Q: The target is a Roadblock/LAMTOR2 domain-containing protein from Verrucomicrobiota, possibly just one domain of it, with this sequence: MGQFPQLNQEDLDALDVAMSELLGKSEANVALLVEKAGYLIHQCGNQEAMDATTFATLGSNAYNAVQFMAQLVNEDNFTSLYQQGERYSTLIVNVDENALLVIVFPSHLTVGSMKYYAAPAARAIGERIQLASARAPGVGLDLADLDPADVQALFRKA

The starting design is a 64-residue minibinder: SEPILYPLYPSSETTIEKAEKILAAFQEEKKKFIAEGDDDNVKIARTNINMVKSALVMLRMQAQ

Structure prediction before any mutation:
């Protein structure tokens, strides 16, 4: 499992721009950037009554399972998962080795148009993640090692 | 510039109770910084709350 980098404000702004442009052009309801171990990194848009953190975790698990299924049939170029619903559909596309872009959209919109708009967004997001990784490769913090006082240390002082 | 998102991961030693306490700590700090108008620290709280909530989802699924 790769390491997702620490992000600064400029990084998050660039991710937000890429994801917001996707939503505006595609008319999708929500876009989630998800680390492949199941962590919600960033969200643009909203889907009514959706638990975004649980949806992100379940989406990554489903993507990983389907990726293993592709390996069993010797498919070397698995890049996306599409879930068709009657009212809402979900497209999950690969960003890089560590991240996924999850898009929920009304089912009257086609998966072809979603893939078309998702591709440049995924590339822009991947490029920003690469810049962040090159600047300061992340050393994740173990939740078992944190106290409430350690939480306060992550904040900025006046 | 300085980080606003710190990747926060559970390990085999991470308990649900411990992660819930950490989440509560972030949520309490967020409320405080909102009341103070400290936008930078609100952003730090929001971005890292997502990570801890995700960790809790995974820990709870494993406990079932």
């Amino acid at each position: 499992m790769g390491q997702f980098p620490q992000l600064n404000q400029e990084d998050l702004d660039a991710l937000d721009v890429a994801m917001s442009e996707l939503l505006g052009k595609s008319e999708a309801n929500v876009a989630l950037l998800v680390e492949k171990a199941g962590y919600l990194i960033h969200q643009c848009g909203n889907q009514e009554a959706m638990d975004a953190t649980t949806f992100a975790t379940l989406g990554s698990n489903a993507y990983n399972a389907v990726q293993f299924m592709a390996q069993l049939v010797n498919e070397d170029n698995f890049t996306s998962l599409y879930q068709q619903g009657e009212r809402y559909s979900t497209l999950i596309v690969n960003v890089d080795e560590n991240a996924l872009l999850v898009i929920v959209f009304p089912s009257h919109l086609t998966v072809g148009s979603m893939k078309y708009y998702a591709a440049p967004a995924a590339r822009a997001i991947g490029e920003r993640i690469q810049l962040a990784s090159a600047r300061a490769p992340g050393v994740g913090l173990d939740l078992a090692d944190l106290d409430p006082a350690d939480v306060q240390a992550l904040f900025r002082k006046a | 510039s300085e980080p606003i998102l710190y990747p926060l991961y559970p390990s085999s030693e991470t308990t649900i109770e411990k992660a819930e306490k950490i989440l509560a700590a972030f949520q309490e700090e967020k409320k405080k910084f909102i009341a103070e108008g400290d936008d930078d620290n609100v952003k730090i709280a929001r971005t890292n709350i997502n990570m801890v909530k995700s960790a809790l989802v995974m820990l709870r699924m494993q406990a079932q």

Where do they meet?

A: The binder's opening loop runs along the target's Pro5 to Leu7 and Gly140 to Leu143, making backbone hydrogen bonds. Its first helix meets the target's Leu146, Val151, Leu154 and Phe155. Its second reaches from the target's Phe155 and Arg156, across the strand bearing Tyr39 and Leu40, to Thr57. All structures and outcomes here are computed predictions, with no laboratory measurement behind them.

Q: Each round mutates the template, the best binder so far. What happens with histidine in place of Tyr6 and asparagine in place of Asp40?

A: Computed binding goes down. His6 keeps the contact with the target's Leu154 and adds Leu141, while Asn40 trades a salt bridge with the target's Arg156 for a hydrogen bond to Gln9. Losing the charge pair may be the cost, but neither mutation is tried alone.

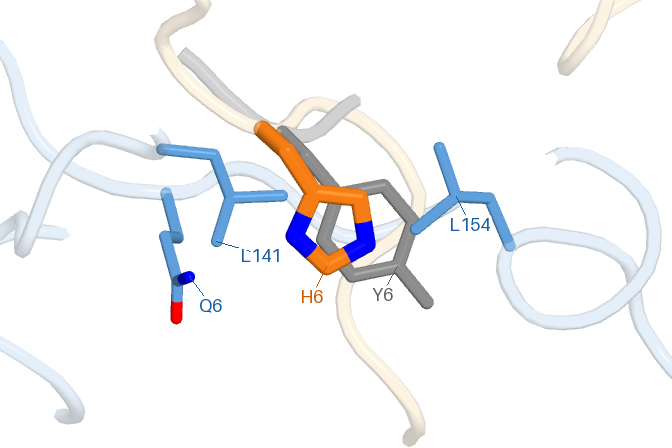
Histidine in place of Tyr6 near the target's Gln6, Leu141 and Leu154, with the old side chain gray, the new one orange and target residues blue. In every panel, a dashed line is a polar contact in that particular model; the description keeps to bonds found in a majority of the models.

Q: What about isoleucine in place of Tyr9?

A: Predicted affinity is essentially unchanged, so the template stays. Ile9 still touches the target's Gly140 and pairs with the Leu141 backbone, but loses the Tyr39 contact and the backbone bond to Leu143. The aromatic ring seems dispensable here.

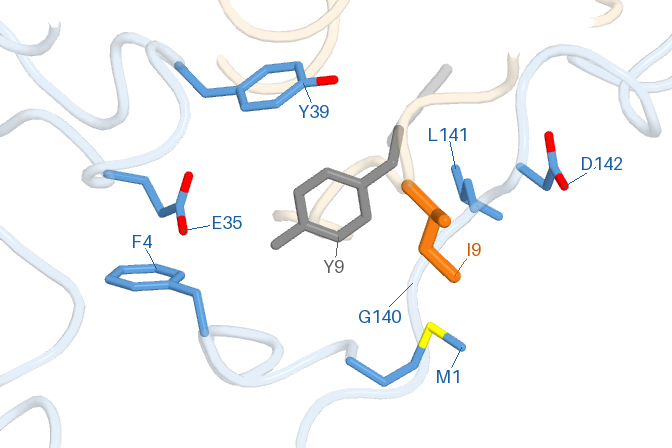
Isoleucine in place of Tyr9, with the target's Tyr39, Gly140 and Leu141.

Q: And glutamate in place of Ile4, with leucine in place of Ala55?

A: The pair is expected to reduce affinity. Ile4 bonds to the backbone of the target's Leu7 and rests against Asn8, Gln9 and Leu12, whereas Glu4 finds no lasting partner. Leu55 does reach the target's Leu143, but neighboring contacts in the binder's loop fall away. A charge may be a poor substitute for a hydrophobic side chain at position 4.

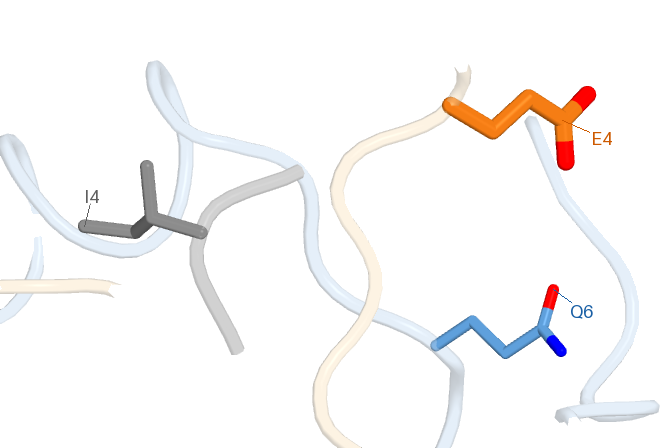
Glutamate in place of Ile4 near the target's Gln6, with the old binder laid onto the new pose.

Q: How does tyrosine in place of Phe26 fare?

A: It comes out behind in the prediction. Both rings touch the target's Val151, Leu154 and Phe155, so the contacts offer no explanation. Possibly the added hydroxyl is costly to bury among nonpolar side chains.

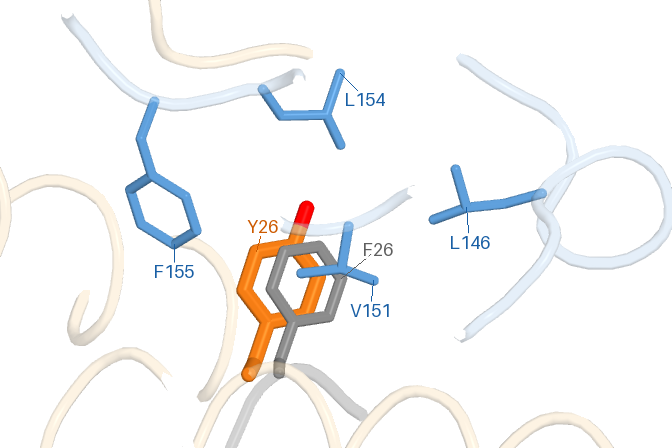
Tyrosine in place of Phe26, with the target's Val151, Leu154 and Phe155.

Q: What comes of serine in place of Ile4 and proline in place of Tyr6?

A: This is predicted to destabilize the complex. Ser4 only grazes the target's Gln6 to Asn8, giving up isoleucine's backbone bond and its reach to Leu12. Pro6 meets the target's Leu141 instead of Leu154. Lost hydrophobic bulk at position 4 could matter, though the two effects are not separated.

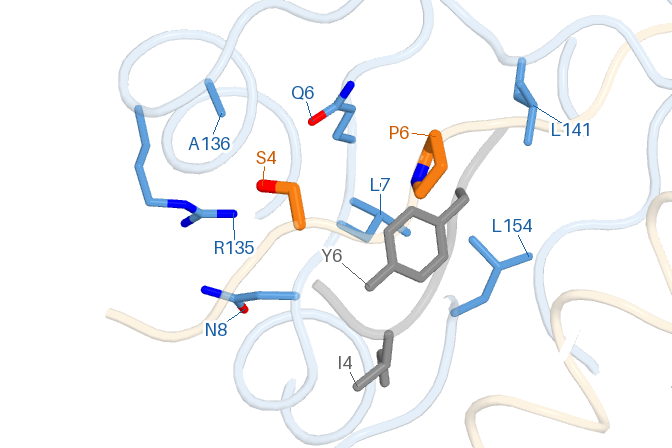
Serine in place of Ile4 and proline in place of Tyr6 near the target's Gln6, Leu7, Leu141 and Leu154, with the old binder laid onto the new pose.

Q: And tryptophan in place of Ile44, with valine in place of Met58?

A: Computed binding drops. Trp44 retains the target's Phe155 but loses Arg156, and the shorter Val58 retains Tyr39 but loses Ala37 and Gly38. The binder's Ile4 also loses its backbone bond to the target's Leu7. Either mutation could be responsible.

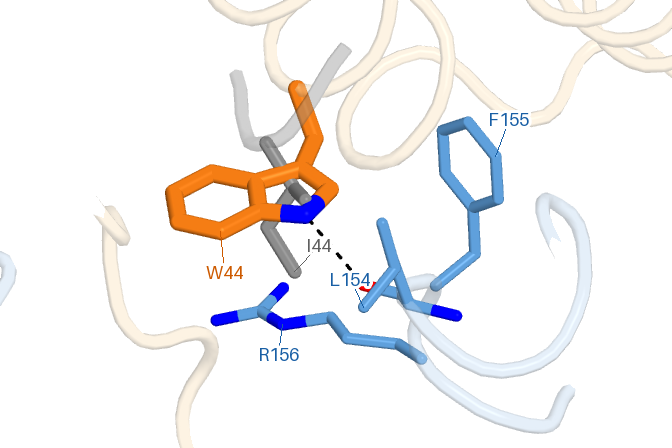
Tryptophan in place of Ile44, with the target's Leu154, Phe155 and Arg156.

Q: Suppose there is tyrosine in place of Ser54 and leucine in place of Ala55?

A: The variant comes out far behind in the prediction, and its position on the target is too uncertain to read new contacts. In the template, Ser54 lies against the target's Tyr39 and hydrogen-bonds to the Leu40 backbone, while Ala55 skims Tyr39 and Leu143. Two larger side chains may not fit this close to the strand.

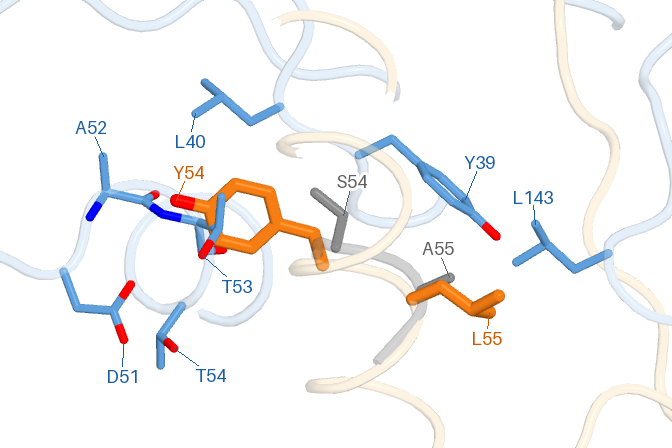
Tyrosine in place of Ser54 and leucine in place of Ala55, laid onto the earlier design's pose near the target's Tyr39, Leu40 and Leu143.

Q: What about phenylalanine in place of Lys18 and methionine in place of Asn50?

A: They are expected to reduce affinity sharply, and no reliable arrangement emerges. Lys18 donates hydrogen bonds to the backbone of the target's Ala144 and Leu146, which a phenyl ring cannot do. Asn50's contact with the target's Leu40 is also at stake, so the cause remains open.

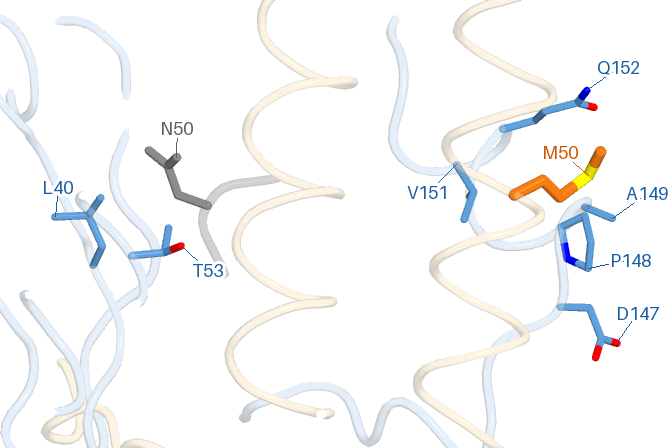
Methionine in place of Asn50, laid onto the earlier design's pose near the target's Leu40 and Thr53.

Q: What does asparagine in place of Ser1 do?

A: Computed binding goes down. Asn1 settles against the target's Asn8, which serine only brushes, and the binder's Pro7 gains the target's Gly140. These added contacts do not explain the decline.

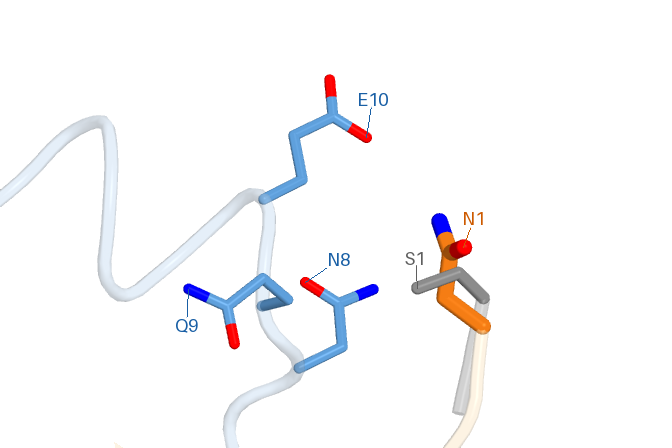
Asparagine in place of Ser1, with the target's Asn8, Gln9 and Glu10.

Q: And proline in place of Tyr6, with isoleucine in place of Pro10?

A: This pair is predicted to stabilize the complex and becomes the template. Pro6 touches the target's Gln6 and Leu141 as well as Leu154. Where Pro10 simply leans on the target's Tyr39, Ile10 hydrogen-bonds to it through its own backbone, perhaps using the amide hydrogen that proline lacks. The binder's Leu5 gains the target's Leu12 and Phe26 gains Leu146, although Ile4 loosens. Pro6 also appears in a losing pair, so it cannot be credited alone.

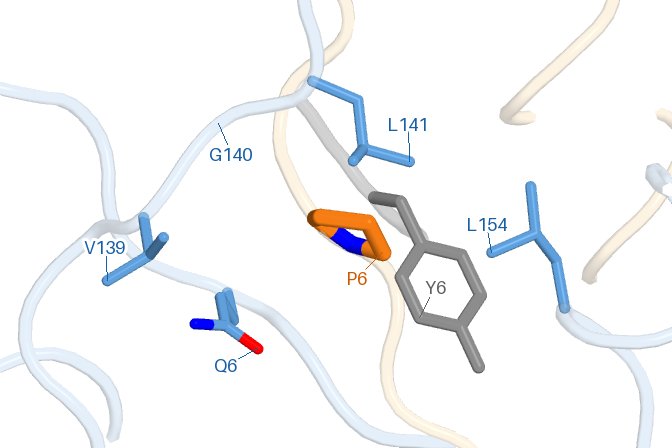
Proline in place of Tyr6, with the target's Gln6, Leu141 and Leu154.

Q: On that template, what about valine in place of Ile4?

A: It is expected to reduce affinity. Ile4 now makes only glancing contacts, and Val4 actually sits against the target's Gln6, but the binder's Phe26 loses the target's Leu146. Together with the glutamate and serine results, this suggests that isoleucine's hydrophobic bulk helps seat the loop.

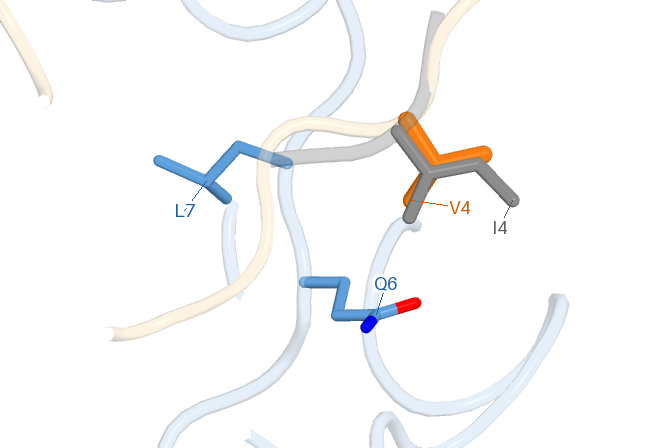
Valine in place of Ile4, with the target's Gln6 and Leu7.

Q: How about tryptophan in place of Phe26 and serine in place of Asn50?

A: The combination comes out behind in the prediction. Trp26 touches the same target residues as phenylalanine, and Ser50 replaces a simple contact with the target's Leu40 with a hydrogen bond to its backbone. The binder's loop shifts, with Ile4 gaining backbone bonds and Leu5 losing its side-chain contacts with the target's Leu7 and Leu12. As with tyrosine, a larger, more polar ring may fit less well, though Ser50 could contribute.

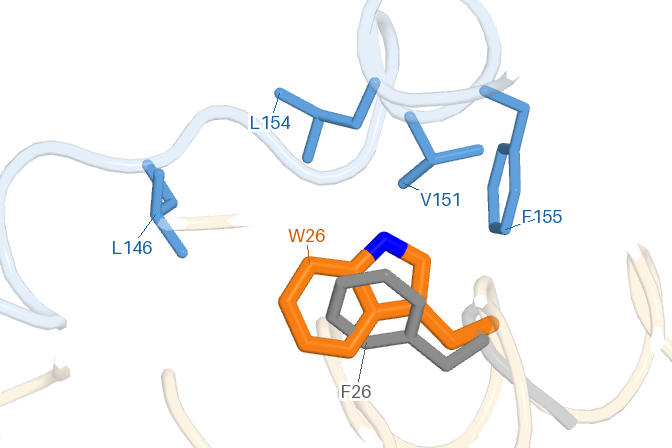
Tryptophan in place of Phe26, with the target's Leu146, Val151, Leu154 and Phe155.

Q: What follows from histidine in place of Pro7 and tyrosine in place of Met58?

A: Computed binding falls steeply. His7 keeps the backbone bond to the target's Leu141 but leaves Pro5, Gln6 and Gly140 for Glu35 and Tyr39. Tyr58 gains hydrogen bonds to the target's Ala37 backbone and Asn61 while losing Tyr39. Proline may be needed to nestle between the target's two loops, but the pairing leaves that uncertain.

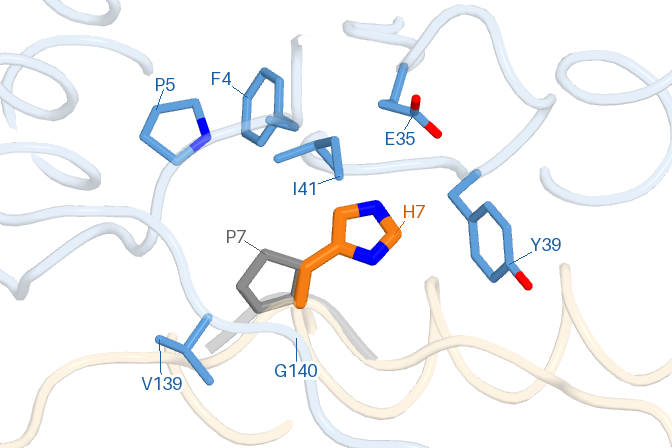
Histidine in place of Pro7, with the target's Phe4, Pro5, Glu35, Tyr39 and Gly140.

Q: And phenylalanine in place of Leu5, with alanine in place of Ser54?

A: These are predicted to destabilize the complex greatly, leaving no trustworthy placement. In the template, Leu5 fits against the target's Leu7 and Leu12, where a ring might be crowded. Alanine lacks the hydroxyl with which Ser54 can bond to the target's Leu40 backbone. Both replacements of Ser54 accompany large predicted losses, though each comes with another mutation.

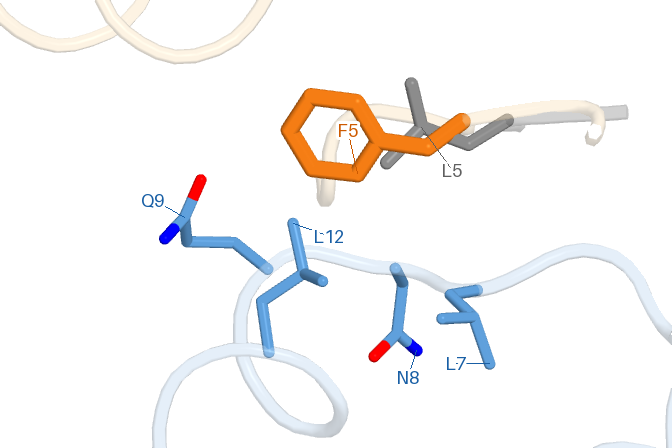
Phenylalanine in place of Leu5, with the target's Leu7, Asn8, Gln9 and Leu12.

Q: What about arginine in place of Glu13 and lysine in place of Met58?

A: They are expected to enhance affinity, and both are carried forward. Glu13 hardly reaches the target's Ala144, whereas Arg13 lies against it and forms salt bridges with Asp142 and Asp145. A positive charge plausibly suits this acidic patch better than a negative one. Lys58 keeps the target's Tyr39 and hydrogen-bonds to the Ala37 backbone, so either mutation or both may help.

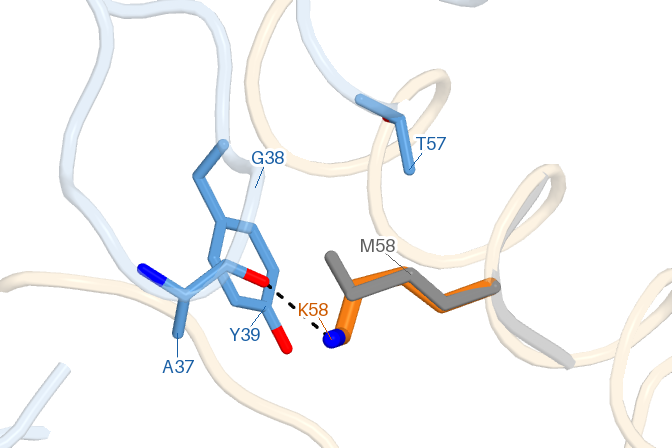
Lysine in place of Met58, with the target's Ala37, Gly38 and Tyr39.

Q: And tyrosine in place of Thr47?

A: Computed binding goes up, and Tyr47 joins the template. Threonine falls almost short of the target's Leu12 and Ile41, while the longer tyrosine rests on Leu12. The ring probably covers hydrophobic surface that threonine leaves open.

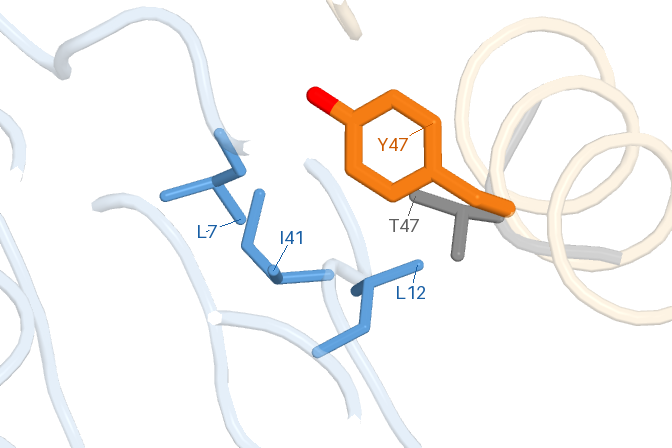
Tyrosine in place of Thr47, with the target's Leu7, Leu12 and Ile41.

Q: What happens with aspartate in place of Ser1 and isoleucine in place of Met51?

A: The variant comes out behind in the prediction. Position 1 has no lasting target contact either way. Ile51 keeps the target's Tyr39 but exchanges Ile41 for Met1, and the binder's Pro7 loses the target's Phe4 and Pro5. Flexible methionine may follow the strand better than branched isoleucine.

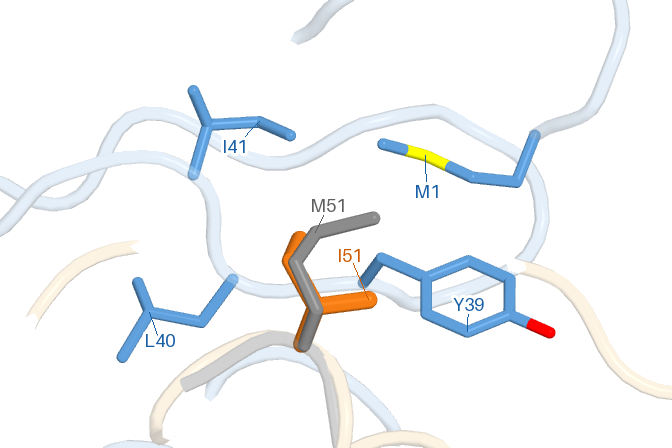
Isoleucine in place of Met51, with the target's Met1, Tyr39 and Ile41.

Q: And aspartate in place of Ser1, with glutamate in place of Lys53?

A: Computed binding holds about level, and the template stays. Asp1 again has no steady partner, and Glu53 touches the target's Thr53 just as lysine does, so charge seems to matter little there. This points toward Ile51 in the previous round, unless the two mutations here offset each other.

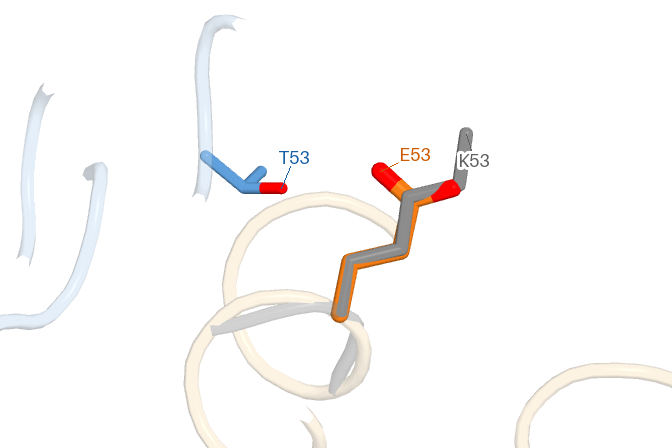
Glutamate in place of Lys53, with the target's Thr53.

Q: Which design is best overall?

A: The one carrying Pro6, Ile10, Arg13, Tyr47 and Lys58. It comes out far ahead of the start in the prediction, with a confidently modelled interface. Its sequence is: SEPILPPLYISSRTTIEKAEKILAAFQEEKKKFIAEGDDDNVKIARYNINMVKSALVKLRMQAQ

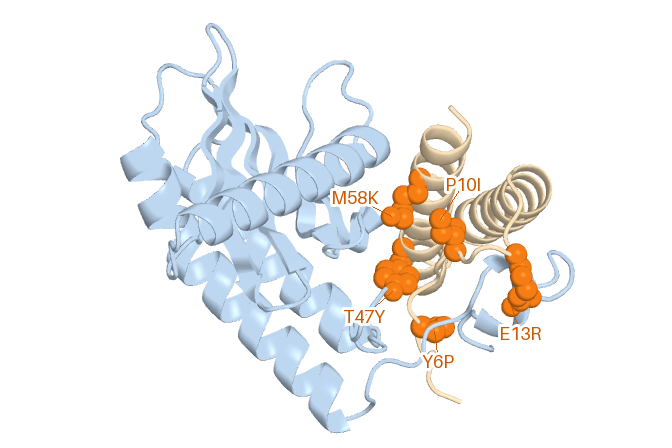
The whole final complex, with the target pale blue, the binder pale orange and the side chains that differ from the start as orange spheres.

Q: What does this target want from a binder?

A: The predictions favor an opening loop whose Leu5, Pro7 and residue 9 pair with the target's backbone at Leu7, Leu141 and Leu143. They prefer isoleucine at binder position 4, and Pro6 together with Ile10.

On the hydrophobic surfaces, they favor the binder's Phe26 against the target's Val151, Leu154 and Phe155, and Tyr47 against the target's Leu12. Along the target's Ala37 to Ile41, they favor flexible Met51, small polar Ser54 and a lysine at 58. Elsewhere, the favored design places Arg13 by the target's Asp142 and Asp145, Lys18 by the adjoining backbone, and Asp40 and Ile44 by the target's Arg156. Much of this rests on paired mutations, so individual contributions are uncertain.

The predictions argue against smaller or polar residues at binder position 4, larger rings at 26, added bulk at 54 and 55, and combinations that replace Leu5, Pro7 or Lys18 with aromatic side chains. Positions 9 and 53 appear more tolerant.